Nanobody design against an Apple domain-containing protein

Target, an Apple domain-containing protein from Alphaproteobacteria (possibly one domain of it): MKNLCVAAAIAVLAGPALAEEFENCSITPVDQVGYIDTFLTPDECVAACKETEGCDSWSFLPHSFDSSMPGSCKLIKGVFALEESTRSFCGKL

Starting nanobody (VHH), 125 residues: EVQLVESGGGLVEAGGSLRLSCVASGLTFDSYYLAWFRQVPGQEREFVSHISALLGNTYYADSVKGRFTISRDNAKNAMYLQMNELKPDDTAVYYCAAKRPGYGRRGLPSSYLFWGQGTQVTVSS

Structure prediction before any mutation:
């Protein structure tokens, strides 16, 4: 087992450690300023938000059953609601 | 003034059980995500367990999964960690911590705003 206590040595099998995962939540936007359906990970969604004018928060829904398939990333300006989820990841900058 | 106070630590033989408690004052736990971390001298704090605010979703480090159970009681402004089948490797100072939803990562210590002073758990063979 390659849980070497090194959180970054993993070929993306399971999440490297629960400690590095974003929380499970979703954000209902005031304004949706972007949508990307080619990302595999929440980290890509966060990076896109940081590069997008006006984006202050993000929400990422992984593919429903195949982690090798892309999820959907919403780039958000303004949080109308933040709600806990069992599948989505979200965050504010 | 916010205070988180852990209790329930102690000395226990391997295979035994302990229940840790964390009670807050100056802060209402209701809307905070809560976690337990542990630390052995000379090492960084290690994520143990996390519980969300509303739904009560729980997450555990692999090393404790199936043996430890996190819970919360918002009416008592408290969080608990039931620790069963304790091993010498579980010996550490255990900390409770609270974070705001939407910021940082579940198990990253820097994401947590408020911390207790810790309670020692020692598991003898």

The site is mostly acidic. It takes in the target's loop from E20 to N24, helix residue D43, strand residues L82, E84, G91 and K92, and loop residues S85 and T86. In the starting model, the nanobody's CDR2 gathers around target E84 and reaches N24, while CDR3 runs along target A19 to N24 and touches K92.

All structures and binding outcomes here are computed, not measured. Residues are numbered sequentially along each chain, without an antibody numbering scheme. Mutations are always in the nanobody, and each mutant is compared with its parent, the best design up to that point.

Mutant 1. S52A with Y59F is predicted to be damaging. In the parent, these CDR2 residues hydrogen-bond to target E84 and N24, respectively. Each mutation removes a hydroxyl, and the mutant cannot be placed reliably on the target, which suggests that at least one of the bonds matters.

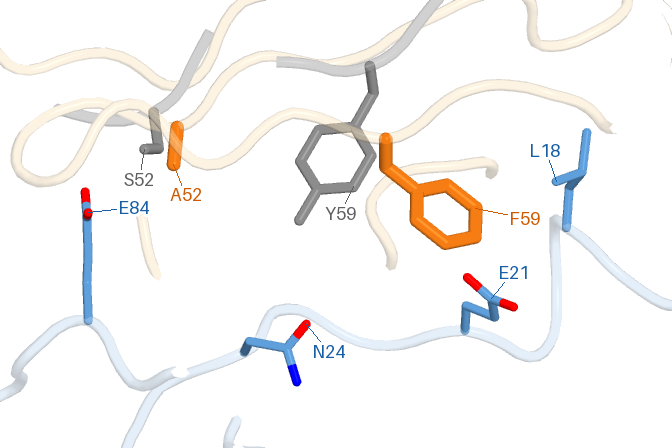
Y59F and S52A near target N24 and E84, with old side chains in gray, new ones in orange and target residues in blue. In every panel, a dashed line is a polar contact in that particular model; a bond that most other predictions lack is treated as absent in the text.

Mutant 2. The pair R105L and L108M is predicted to be damaging. R105 in CDR3 lies along target E20 to F22 and forms a salt bridge with D43, while L108 bonds to target A19 through its backbone. The new pose is uncertain, but leucine cannot make that salt bridge, so the lost charge is a likely cause.

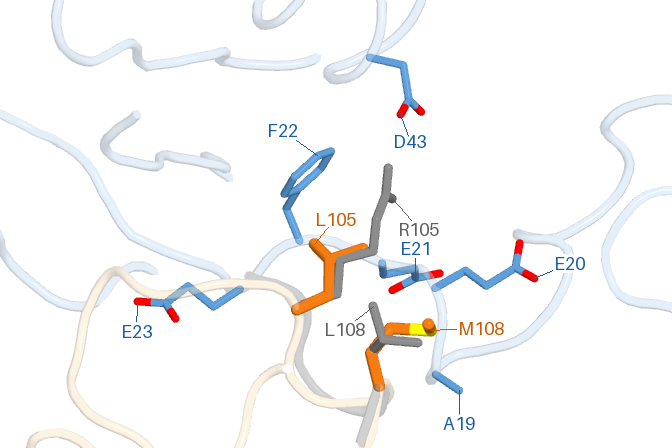
R105L and L108M, overlaid on the parent's pose, with target A19 to E23 and D43.

Mutant 3. Y33K plus G104I is predicted to be damaging. The CDR1 ring of Y33 rests against target E23 and E84, and G104 only grazes target F22. Lysine might seem suited to those glutamates, yet no dependable complex emerges. The branched isoleucine may restrict CDR3, though the two effects cannot be separated.

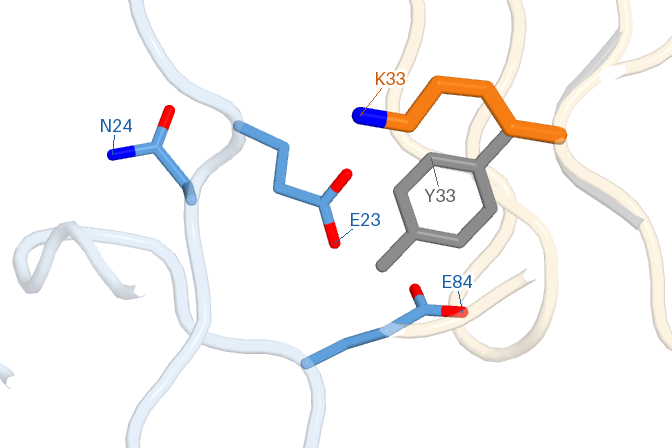
Y33K, overlaid on the parent's pose, with target E23, N24 and E84.

Mutant 4. Together, L55S, Y59D, K99R and R105K are predicted to be severely damaging. The parent uses L55 against target E84, Y59 at N24, and K99 and R105 in salt bridges with E23 and D43. The mutant's placement is unclear. Its basic swaps keep charge but alter reach, and D59 puts a short, possibly repelled acid near an acidic loop.

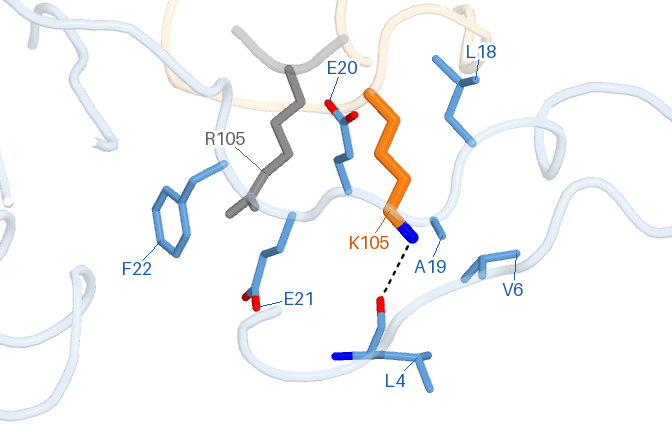
R105K with target L18 to F22.

Mutant 5. Combining S52K, L54Y, Y103D and R106W is predicted to be damaging. S52 and L54 meet target E84, Y103 leans on K92, and R106 hydrogen-bonds to E21, F22 and N24. The model finds no convincing fit, perhaps because three of these positions become bulkier at once.

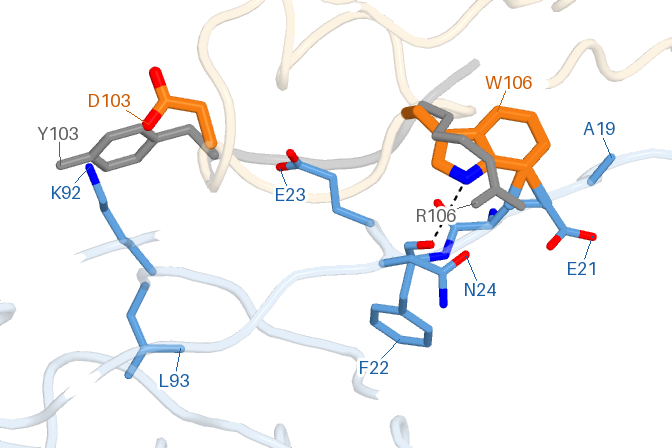
R106W and Y103D with target E21 to N24 and K92.

Mutant 6. L54R with P109E is predicted to be advantageous, and this mutant becomes the parent. R54 keeps the leucine's backbone hydrogen bond to target E84 but loses its packing there. Position 109 has no lasting target contact before or after. These contacts do not explain the gain, though a positive charge near E84 or a freer CDR3 backbone could contribute.

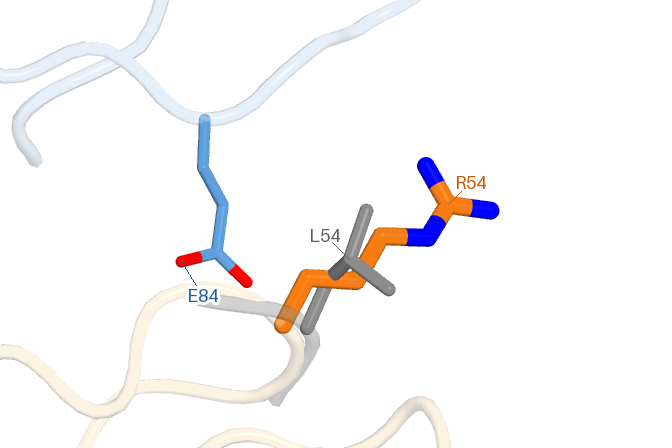
L54R beside target E84.

Mutant 7. The set S52R, R54H, R106V and G107P is predicted to be very damaging. It removes the serine hydroxyl that bonds to target E84 and the R106 side chain that reaches N24. G107 only brushes target L18, but proline would stiffen CDR3 there. Without a trustworthy pose, no single cause stands out.

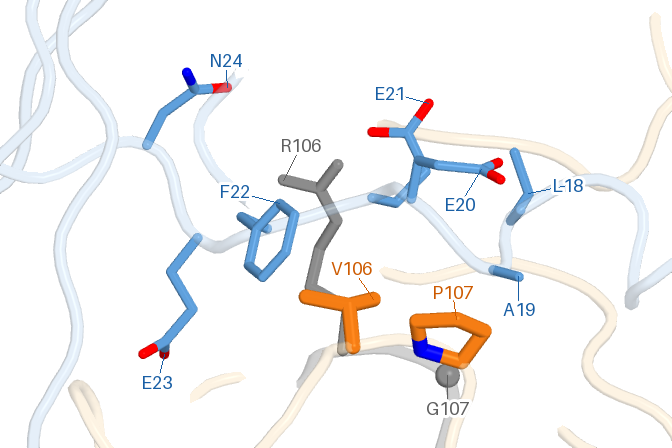
R106V and G107P with target L18 to N24.

Mutant 8. S52R paired with Y103L is predicted to be severely damaging. The parent's S52 bonds to target E84, and its Y103 ring lies against K92. The mutant does not dock convincingly. Despite its complementary charge, arginine may be too long for the serine's place, and losing the ring may also count.

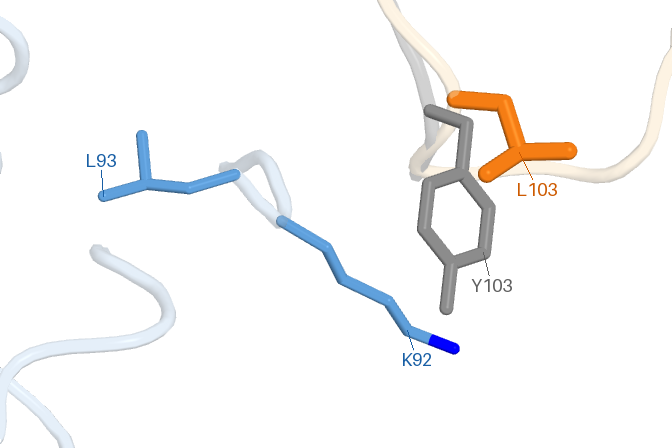
Y103L, overlaid on the parent's pose, with target K92 and L93.

Mutant 9. Y33A, R54L, G107D and L108E are jointly predicted to be very damaging. Y33 gives up the ring that meets target E23 and E84, and position 54 reverts to leucine. Positions 107 and 108 have little target contact, but two new acids near the glutamate-rich loop could be repelled. The binding geometry remains unresolved.

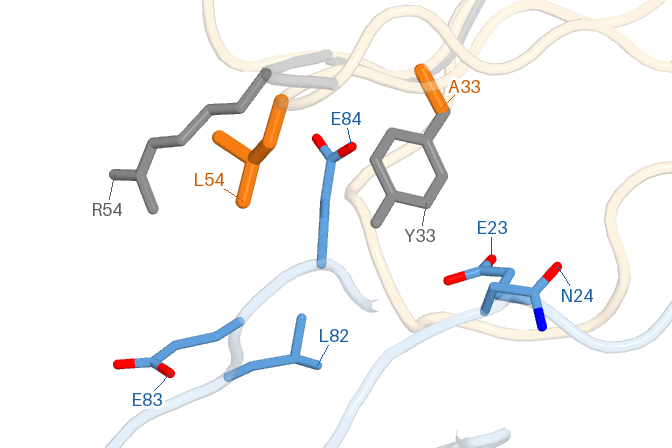
R54L and Y33A, overlaid on the parent's pose, with target E23, N24 and L82 to E84.

Mutant 10. The combination S52G, R54I, Y59F and G107D is predicted to be highly damaging. As in mutant 1, the hydroxyls serving target E84 and N24 disappear, and the net charge also becomes more negative. Either change could account for the lack of a reliable complex.

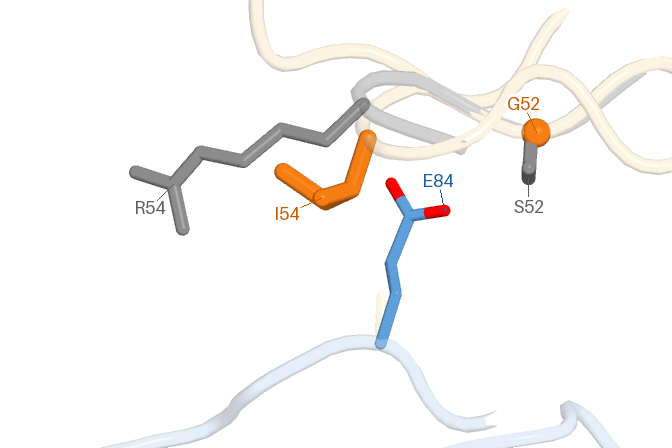
R54I and S52G, overlaid on the parent's pose, with target E84.

Mutant 11. S52V with R54G is predicted to be very damaging. Both parent residues hydrogen-bond to target E84, and the mutant has no well-defined placement. Valine cannot replace the serine's bond. Glycine could still bond through its backbone, but may loosen the CDR2 turn.

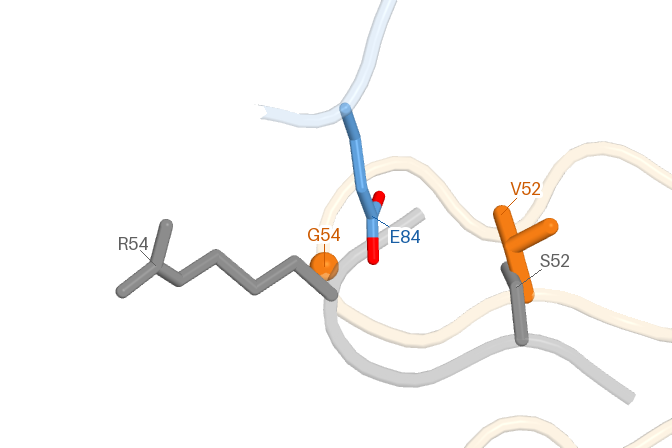
R54G and S52V beside target E84.

Mutant 12. Making Y33H, K99R, Y103N and R106H together is predicted to be severely damaging. These positions meet target E21 to N24, E84 and K92, and the new contacts cannot be read with confidence. K99R appears in a losing mutant for the second time, hinting that the salt bridge to target E23 suits lysine, though other mutations accompany it both times.

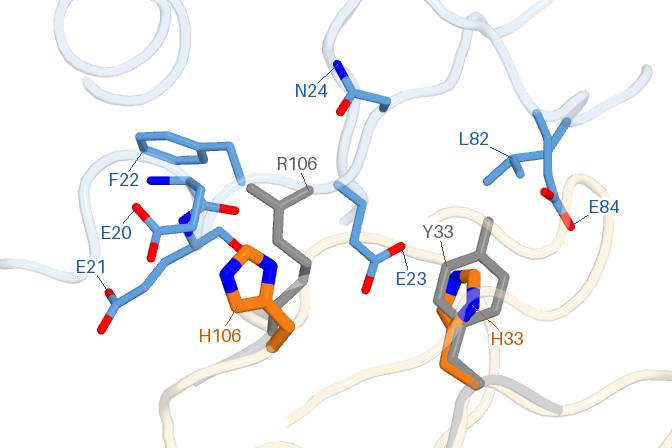
R106H and Y33H, overlaid on the parent's pose, with target E20 to N24 and E84.

Mutant 13. G102D plus R106G is predicted to be highly damaging. The backbone of G102 bonds to target E23 and K92, so aspartate may bring both crowding and repulsion from E23. Glycine at 106 leaves no side chain to lie against target E21. No credible pose is found.

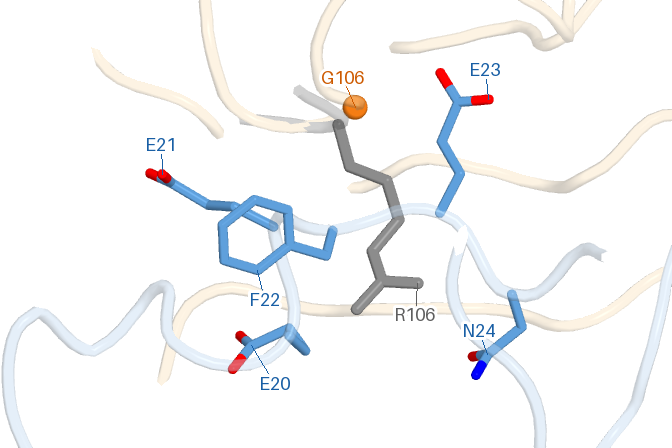
R106G, overlaid on the parent's pose, with target E20 to N24.

Mutant 14. Y33A, L55G, R100E and R106I together are predicted to be strongly advantageous, and this mutant is the new parent. I106 keeps the backbone bond to target E21 and trades the arginine's bonds to F22 and N24 for packing across E21, F22 and E23. A33 and G55 now only skim target E23 and E84, respectively, and position 100 stays marginal to E23.

Elsewhere in the nanobody, S52 now nestles against target E84, the G56 backbone bonds to E84, and N57 bonds to the backbone of target N24. Less bulk at 33 and 55 may let CDR2 settle closer. No mutation can be credited alone, and Y33A also appears in mutant 9, so context probably matters.

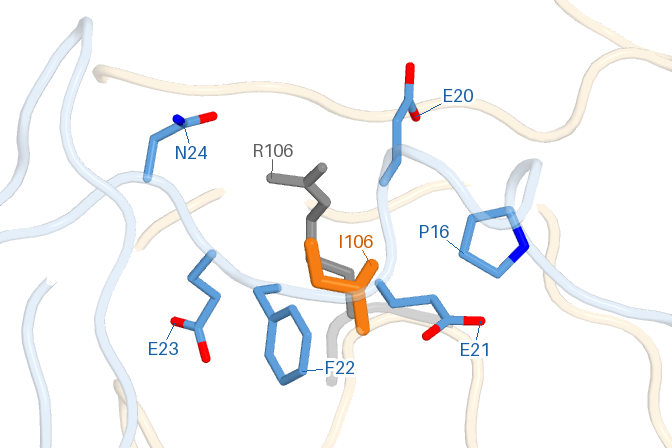
R106I with target E20 to N24.

Mutant 15. Y59L with I106N is predicted to be very damaging. Y59 lies against target E20 and bonds to both the backbone and side chain of N24, whereas L59 only rests on A19 and E21. N106 keeps the backbone bond to target E21 but packs against E23 alone. New contacts of nanobody F47 with target A19, and L108 with E20, apparently fail to compensate.

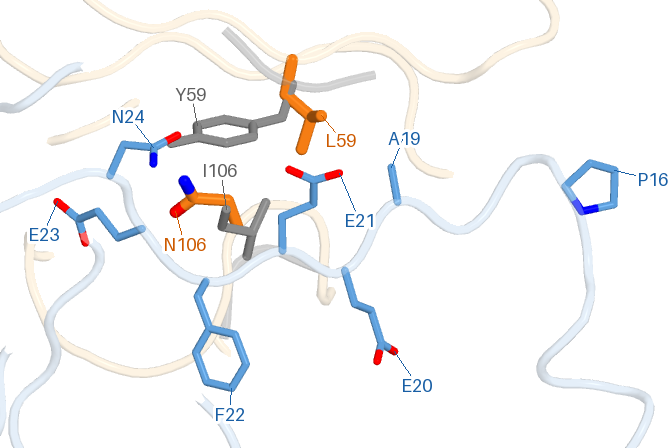
I106N and Y59L with target A19 to N24.

Mutant 16. The set R54L, N57R, I106R and G107D is predicted to be severely damaging. It replaces R54 at target E84, the N57 side chain that bonds to the backbones of N24 and S85, and I106 along E21 to E23. G107 has no steady contact to lose. The pose is uncertain, but arginine may be too long to bridge the two backbones as asparagine does.

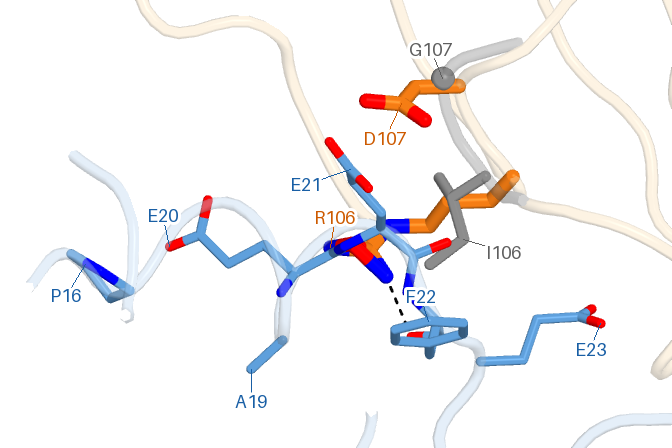
I106R and G107D with target A19 to E23.

Mutant 17. Y59R plus P101N is predicted to be damaging. R59 forms a salt bridge with target E21 and hydrogen bonds to N24 and the F22 backbone, but loses the tyrosine's contacts with E20 and the N24 backbone. Position 101 stays peripheral to target E23 and K92. The new salt bridge may not repay the lost ring, or removing proline may loosen CDR3.

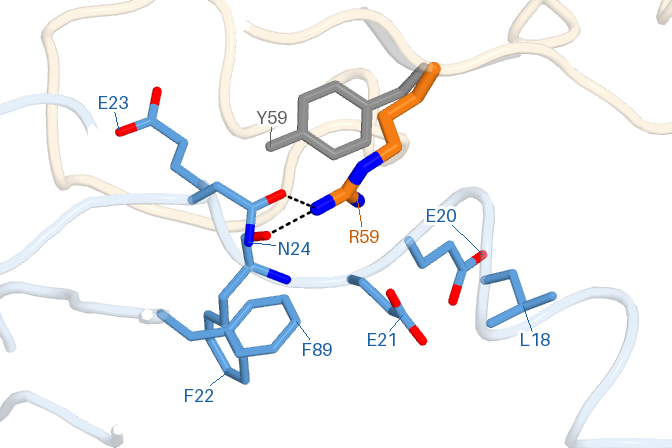
Y59R with target E20 to N24.

The best design overall is mutant 14, which carries Y33A, L54R, L55G, R100E, R106I and P109E. It is predicted to bind far better than the starting nanobody, with moderate confidence in the modelled interface.

Final sequence: EVQLVESGGGLVEAGGSLRLSCVASGLTFDSYALAWFRQVPGQEREFVSHISARGGNTYYADSVKGRFTISRDNAKNAMYLQMNELKPDDTAVYYCAAKEPGYGRIGLESSYLFWGQGTQVTVSS

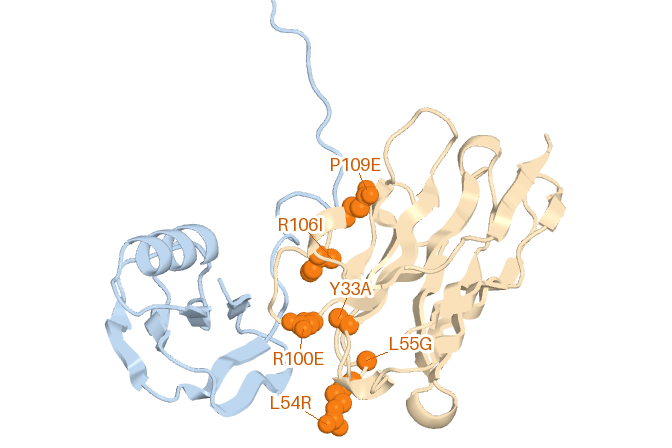
The final complex, with the target in pale blue, the nanobody in pale orange and side chains that differ from the start as orange spheres.

The predictions favor a binder that grips both target E84 and the E20 to N24 loop. At E84, they favor a compact CDR2, with the S52 hydroxyl and the backbones of A53, R54 and G56 supplying hydrogen bonds. The best design has small residues at 33 and 55 and an asparagine at 57 that links the backbones of target N24 and S85. At 59, tyrosine offers a ring for target E20 and hydrogen bonding for N24.

Along the acidic loop, the favored pattern is positive charge at selected positions: framework K65 pairs with target E20, R105 with E21, and K99 with E23. G102 brings its backbone close to target E23 and K92, and a hydrophobic isoleucine at 106 covers E21 to E23.

The predictions disfavor replacing S52 or Y59, putting acids at 102 or 107, and adding positive residues merely because the target is acidic. Every mutant changes several residues, so these preferences are inferred from combinations.